# Mutating an antibody Fv against an archaeal DUF167 domain-containing protein

Target sequence: MDIADYIIDDKVRIKVIPNSSRTELVDDNRLKLYLKAVPEKNKANMQIITFFKKKFNRKVLIKSGLKSREKVLLVIPQSKSI

Starting Fv, numbered sequentially along each chain: VH: QVQLQQWGAGLLKPSETLSLTCAVYGVSVSSYIWYWIRQPPGKGLEWIGEITSSGSTDYNPSLKSRVTISVDTSKNQFSLKLSSVTAADTAVYYCARLDTPDDTTSVHFGMIWGQGTMVTVSS VL: DIQMTQSPSSLSASVGDRVTITCRASQSIFSQFNWYQQKPGKAPKLLIYAASSLESGVPSRFSGSGSGTDFTLTISSLQPEDFATYYCQQSLAEPFTFGQGTKLEIK

Co-folded model of the target and the binder:
């Protein structure tokens, strides 16, 4: 998956699906992020931030949907290496 | 090293439009996310809005009908306009850049600030 | 929005004192938390990022601790140049929100 295809106006829109057996991002009519569950509120938000950094080397912020499964992420511009 | 230098008229009459400019040194204005933040006298800091590297803007809902943030890439500057000012808009206004530490294990976000501009709206 | 509640709103202390300022978030922000120092007529200056990491050039008498909802800034031996207003800030989600500030006065 090329995450750049889903970045519109520096934002990515996702639906969070908790209590999954694995963490993965899937395009299924829309972008869905499956998370290995923790039932605790807010742990999903940090898992999302960590996932984007680890999987795509992209830093993201929660733009909206802090307490919702419908989230908008603000994608931070990447530093150019050369 | 990034430096932000800001300017604009510091004394306005009610109903005028506040216009501030922030010049960016050391980095391209097109490579980061930029903020305007204000601080009324004796009060805390209030986010006004942002402009992203793509030119996308987002504004504080309490101000959104009066706020415009724009960028001038040829001058490496971004600006704030706040229309229809009242005494409630009296504050120090700061431009700022989203600061993201190096790609260590921390996914942390901070801010780099301009020097501030005192804006007074008189009667 | 995530609300940040600072205490105390002001305090007075003598040079050499140990000073503690606290901040509470309305929900867990993990360690996505900063402390700023603001001297009169100046912009806020970053002191502590990621709850406990000292910004480059900040004296080691400043330290931060906490995670989740409760955070503390400590100045171990207060110096005359430390009189300022201190602000906490969450950096988990936009809009970034700040505490109302703690004004530190030196006796």
């Amino acid at each position: 998956m090329d995450i750049a295809d889903y970045i519109i106006d520096d934002k990515v829109r996702i639906k969070v699906i908790p209590n999954s057996s694995r963490t993965e991002l899937v395009d299924d009519n829309r972008l869905k992020l499956y998370l290995k569950a923790v039932p605790e509120k807010n742990k999903a938000n940090m898992q999302i931030i960590t996932f984007f950094k680890k999987k795509f080397n992209r830093k993201v912020l929660i733009k909206s949907g802090l307490k919702s499964r419908e989230k908008v992420l603000l994608v931070i511009p990447q530093s150019k290496s050369i | 090293q990034v430096q932000l230098q800001q300017w604009g008229a510091g004394l306005l009459k009610p109903s005028e439009t506040l216009s501030l400019t922030c010049a960016v040194y050391g980095v391209s204005v097109s490579s980061y996310i930029w903020y305007w933040i204000r601080q009324p006298p004796g009060k805390g800091l209030e986010w006004i809005g942002e402009i992203t590297s793509s030119g996308s803007t987002d504004y504080n809902p309490s101000l959104k009908s009066r706020v415009t943030i724009s960028v001038d890439t040829s001058k490496n500057q971004f600006s704030l306009k706040l229309s229809s000012v009242t005494a409630a808009d009296t504050a120090v206004y700061y431009c700022a850049r989203l600061d993201t530490p190096d790609d260590t294990t921390s996914v942390h976000f901070g801010m780099i600030w301009g020097q501030g501009t005192m804006v007074t709206v008189s009667s | 929005d995530i609300q940040m509640t600072q205490s105390p709103s002001s305090l007075s202390a003598s040079v050499g004192d140990r000073v503690t300022i606290t901040c509470r978030a309305s929900q867990s922000i993990f360690s996505q938390f900063n402390w700023y120092q603001q001297k009169p007529g100046k912009a806020p200056k970053l002191l502590i990022y990621a709850a406990s990491s000292l910004e480059s050039g900040v004296p080691s008498r400043f330290s931060g601790s906490g995670s989740g909802t409760d955070f503390t800034l400590t100045i171990s031996s207060l110096q005359p140049e430390d009189f300022a207003t201190y602000y906490c800030q969450q950096s988990l989600a936009e809009p970034f929100t700040f505490g109302q500030g703690t004004k530190l006065e030196i006796k």

All structures and binding effects described here are computed, not measured.

## Heavy S53L + S54Y + light F96Y

Heavy Ser53 grazes target Asp10 and Pro77, heavy Ser54 hydrogen-bonds to that aspartate, and light Phe96 rests on target Leu61. Mutating them together is predicted to be very damaging. No reliable complex emerges, leaving the cause uncertain.

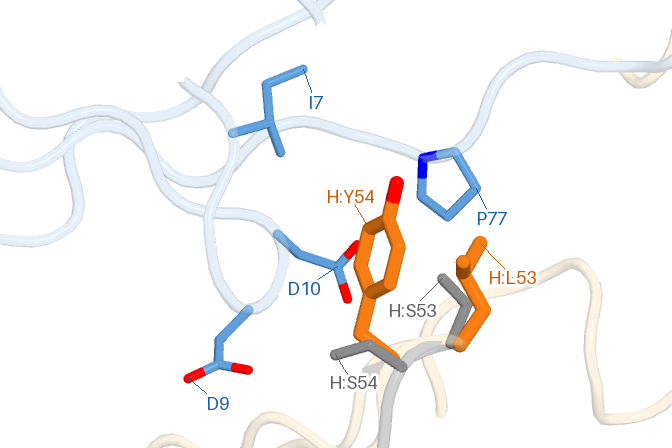
Heavy S53L + S54Y on the earlier pose near target Asp9, Asp10 and Pro77, with old side chains gray, new ones orange and target residues blue. The close-ups each come from a single predicted structure, whose polar contacts are dashed; only those that persist from model to model count as bonds in the text.

## Heavy L98F + D103E + light F30R

Heavy Leu98 contacts target Ile76, heavy Asp103 skims target Lys53 and Lys59, and light Phe30 lies against target Asn42, Lys43 and Met46. The design ranks far worse and cannot be placed confidently. Arginine might repel Lys43, but its effect is not isolated.

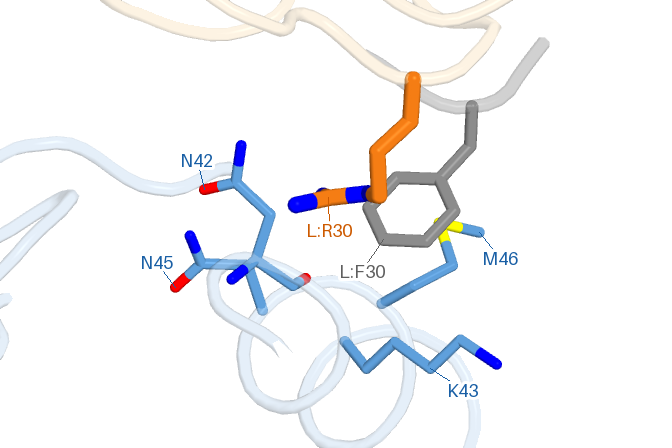
Light F30R on the earlier pose, beside target Asn42, Lys43 and Met46.

## Heavy S56P + D103L + light L92V

Heavy Ser56 touches target Asp9 and hydrogen-bonds to target Lys11, while heavy Asp103 and light Leu92 make only marginal contacts. The modelled interface deteriorates sharply. Proline cannot supply serine's hydroxyl, though without a dependable pose that explanation is tentative.

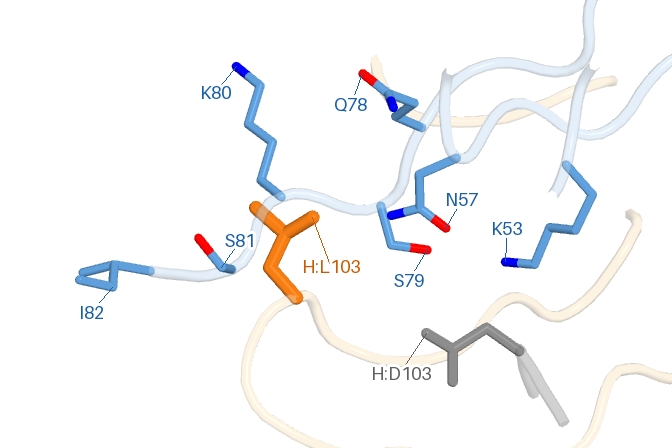
Heavy D103L on the earlier pose, near target Lys53 and Asn57.

## Light S91D

Light Ser91 just reaches target Leu61. Aspartate here is predicted to be harmful. Contact stays faint, while heavy Ser54 trades its backbone hydrogen bond to target Asp10 for a bond to target Asp9. This position may need serine's small, neutral hydroxyl to support the surrounding loops.

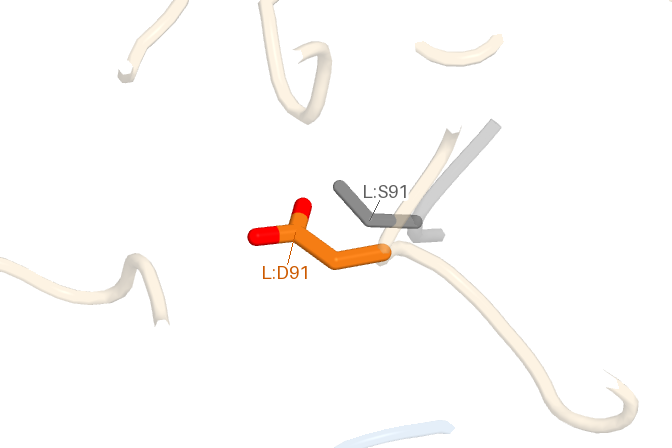
Light S91D, with no target residue close enough to draw.

## Heavy E50K + S53L + D102Y

Heavy Glu50 forms a salt bridge with target Lys63, heavy Ser53 borders target Asp10, and heavy Asp102 has no steady partner. This combination ranks far worse. Its pose is unresolved, but charge reversal beside Lys63 is a plausible contributor.

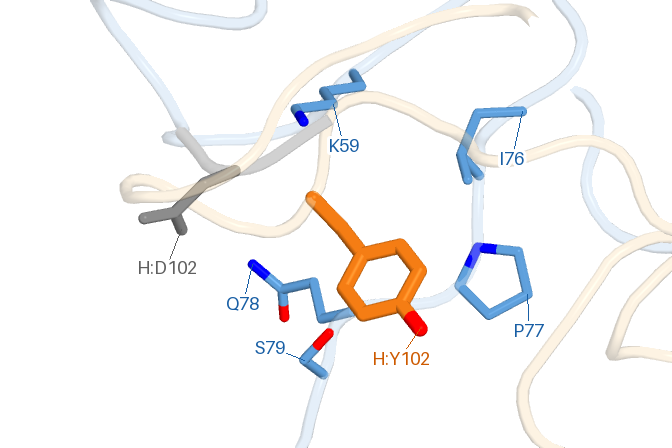
Heavy D102Y on the earlier pose, near target Lys59, Ile76 and Pro77.

## Heavy S56A + F109S + light F30Y

Heavy Ser56 bonds to target Lys11, heavy Phe109 covers target Lys59, Val60, Leu61 and Ile76, and light Phe30 meets the target helix. The mutations are predicted to be damaging.

Light Tyr30 adds hydrogen bonds to the backbone of target Asn42 and Lys43, but heavy Ala56 loses the Lys11 bond and heavy Ser109 makes no lasting contact. Uncovering the hydrophobic patch probably helps outweigh the gains.

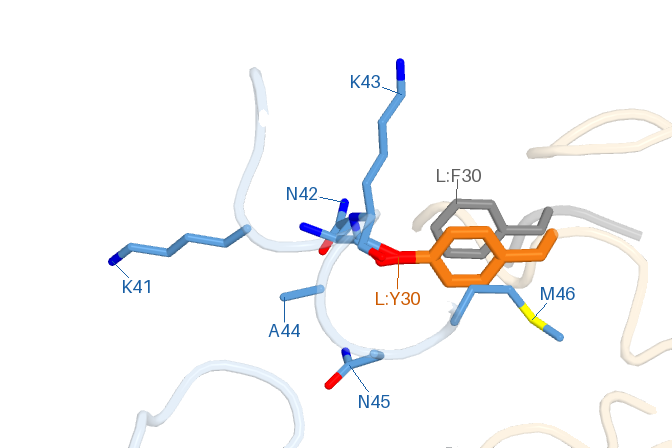
Light F30Y beside target Asn42, Lys43, Asn45 and Met46.

## Light S31D

Light Ser31 has no stable contact with the target. With aspartate, the design ranks better and becomes the baseline. Light Asp31 only brushes target Met46, so contacts do not explain the gain; longer-range attraction to the lysine-rich helix might.

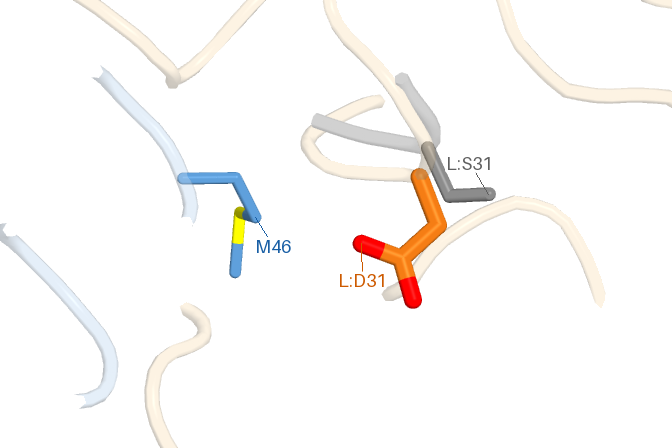
Light S31D near target Met46.

## Heavy D58G + light D31N + F96M

Heavy Asp58 pairs with target Lys63, light Asp31 skims target Met46, and light Phe96 leans on target Leu61. The result ranks far worse than the baseline. The Fv adopts a different pose, with none of the new residues steadily engaged. The lost salt bridge and aromatic contact may both have held it in position.

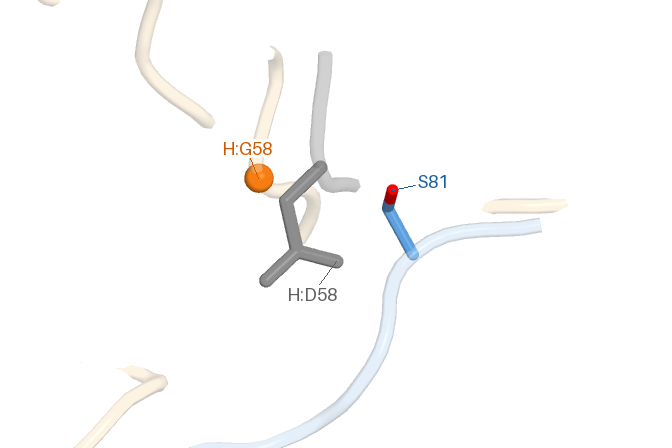
Heavy D58G near target Ser81, with the old binder laid onto the new pose.

## Heavy M111G + light D31S + E94K

Heavy Met111 lacks steady target contact, and light Asp31 is peripheral. Light Glu94 makes a salt bridge with target Lys63 and a backbone hydrogen bond with target Ile62. These mutations are predicted to be very harmful.

Light Lys94 keeps the backbone bond, but Lys63 loses its bridges to both this position and heavy Glu50. Repulsion is a likely cause, perhaps compounded by undoing light S31D.

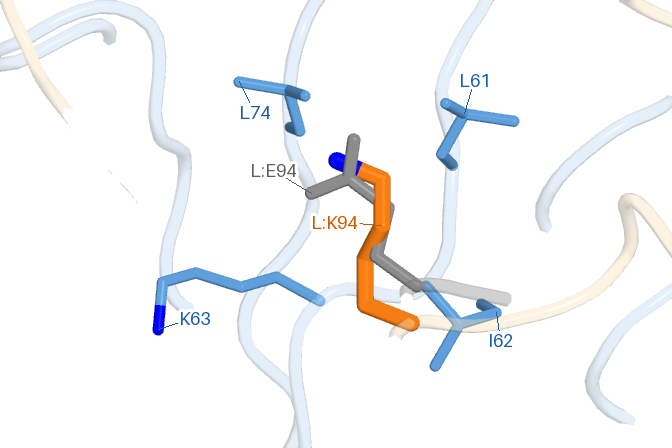
Light E94K beside target Leu61, Ile62 and Lys63.

## Heavy S53M

In the baseline, heavy Ser53 hydrogen-bonds to target Asp10. Methionine is predicted to be harmless, ranking about the same, and is not kept. It lies against target Asp10 and Pro77, while heavy Ile33 loses touch with that proline, so gains and losses may cancel.

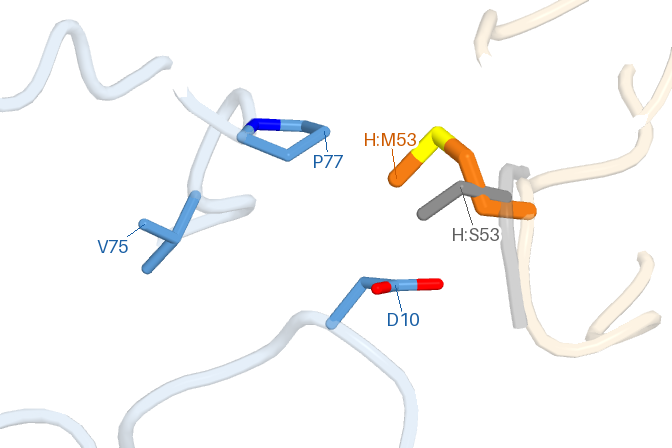
Heavy S53M near target Asp10, Val75 and Pro77.

## Heavy S53M + T100Y + light Q27Y

Heavy Ser53 bonds to target Asp10, heavy Thr100 contacts target Lys59, and light Gln27 contacts target Leu66. The modelled interface improves, and all three mutations join the baseline.

Heavy Met53 again meets target Asp10 and Pro77, and heavy Tyr100 spans target Lys59 and Ile76. Light Tyr27 lies along target Leu66 and Lys67 and hydrogen-bonds to target Asn45. Since S53M alone is neutral, one or both tyrosines probably help, their rings covering more nonpolar surface.

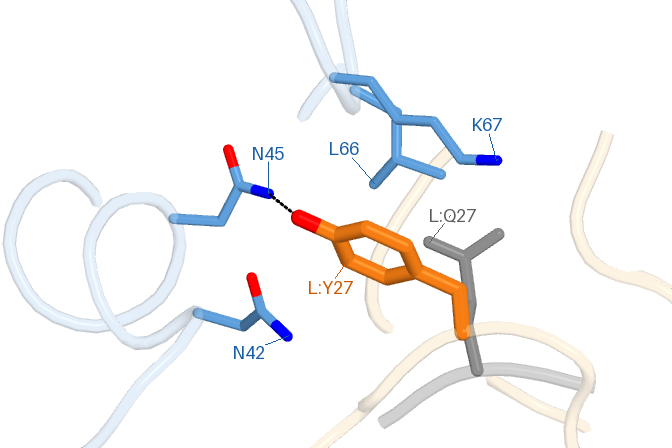
Light Q27Y among target Asn42, Asn45, Leu66 and Lys67.

## Heavy T104S + T105S + light S91G

Both heavy threonines graze target Lys53, and light Ser91 grazes target Leu61. The design ranks worse. Heavy Ser104 gains a backbone hydrogen bond to Lys53 as heavy Asp103 loses one, and light Gly91 remains marginal. These contacts explain little, though glycine may loosen its loop.

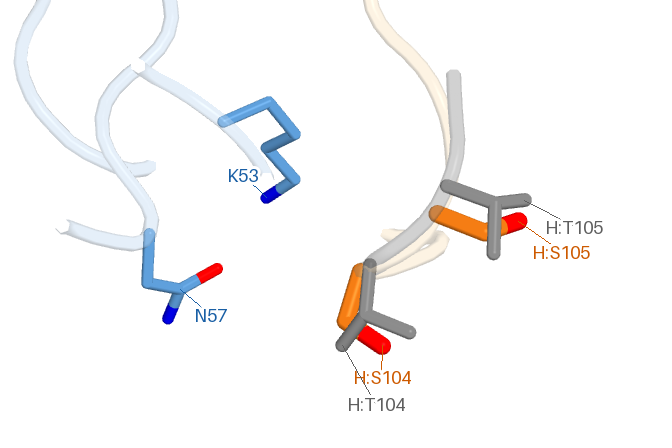
Heavy T104S + T105S near target Lys53 and Asn57.

## Heavy M53T + T104P + light E94L

Heavy Met53 contacts target Asp10 and Pro77, heavy Thr104 skirts target Lys53 and Asn57, and light Glu94 bridges to target Lys63. The set is predicted to be tolerated, without clear gain, so the baseline stands.

Heavy Thr53 hydrogen-bonds to Asp10 as its neighbors lose those bonds, and the backbone of heavy Pro104 bonds to Lys53. Light Leu94 retains the backbone bond to target Ile62 and reaches target Leu74, so hydrophobic contact may offset the missing salt bridge.

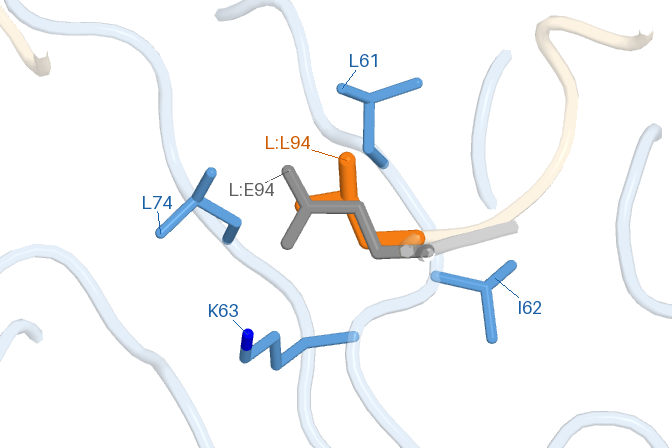
Light E94L beside target Leu61, Ile62, Lys63 and Leu74.

## Heavy T105S

Heavy Thr105 makes glancing contact with target Lys53. Serine ranks about the same and is not adopted. Its contact is equally faint, suggesting that the methyl group matters little, although heavy Asp103 loses its backbone bond to Lys53.

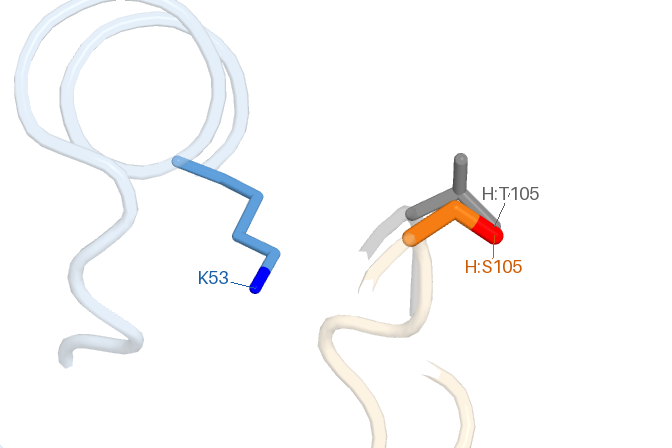
Heavy T105S near target Lys53.

## Heavy P101R + T104S + T105S

The backbone of heavy Pro101 hydrogen-bonds to target Lys59, while both threonines skim target Lys53. The combination is predicted to be advantageous and is carried forward.

Heavy Arg101 has no steady partner, but heavy Asp102 gains a salt bridge to Lys53 and contact with Lys59, and heavy Ser105 meets target Lys54. Heavy Val107 and Phe109 shed some contacts. Removing proline may let the loop turn its aspartate toward the lysines, though no design isolates this. The serines' presence here also points to light S91G as the earlier liability.

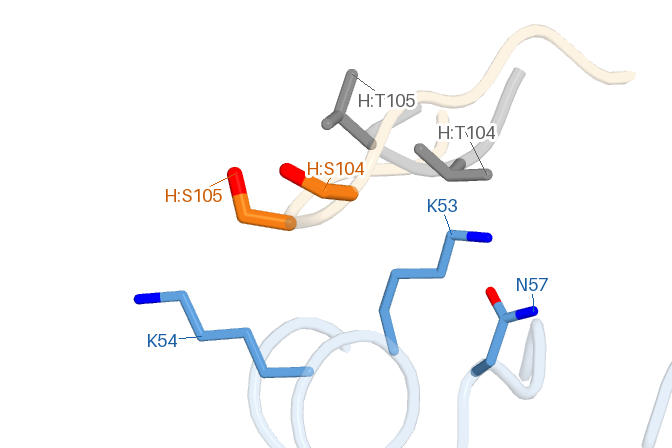
Heavy T104S + T105S near target Lys53, Lys54 and Asn57.

## What the predictions favor

The best design carries heavy S53M + T100Y + P101R + T104S + T105S + light Q27Y + S31D. It ranks far better than the start, with a confidently modelled interface.

Final sequence: VH: QVQLQQWGAGLLKPSETLSLTCAVYGVSVSSYIWYWIRQPPGKGLEWIGEITMSGSTDYNPSLKSRVTISVDTSKNQFSLKLSSVTAADTAVYYCARLDYRDDSSSVHFGMIWGQGTMVTVSS VL: DIQMTQSPSSLSASVGDRVTITCRASYSIFDQFNWYQQKPGKAPKLLIYAASSLESGVPSRFSGSGSGTDFTLTISSLQPEDFATYYCQQSLAEPFTFGQGTKLEIK

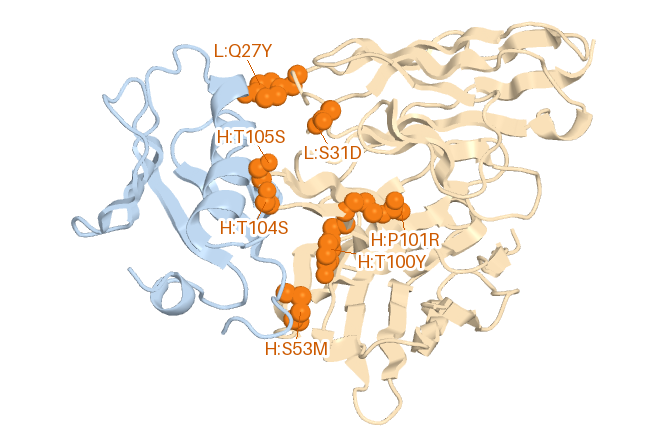
The final complex, with the target pale blue, the binder pale orange and mutated side chains as orange spheres.

The predictions favor hydrophobic cover for target Leu61, Leu74 and Ile76, supplied by heavy Ile33, Leu98 and Phe109 and light Phe96. Aromatic rings at heavy 100 and light 27 and 30 extend the contact surface.

Acidic side chains suit the target's lysines: heavy Glu50, heavy Asp58 and light Glu94 surround Lys63, while heavy Asp102 bridges Lys53 and Lys59. Aspartate is also favored at light 31, and light 94 accepts leucine in one combination. Small hydroxyl residues at heavy 52, 54 and 56 hydrogen-bond to target Asp10 and Lys11.

The predictions disfavor aspartate at light 91 and, judging from combined mutations, glycine there, positive charge facing target Lys63, and loss of the rings over target Leu61.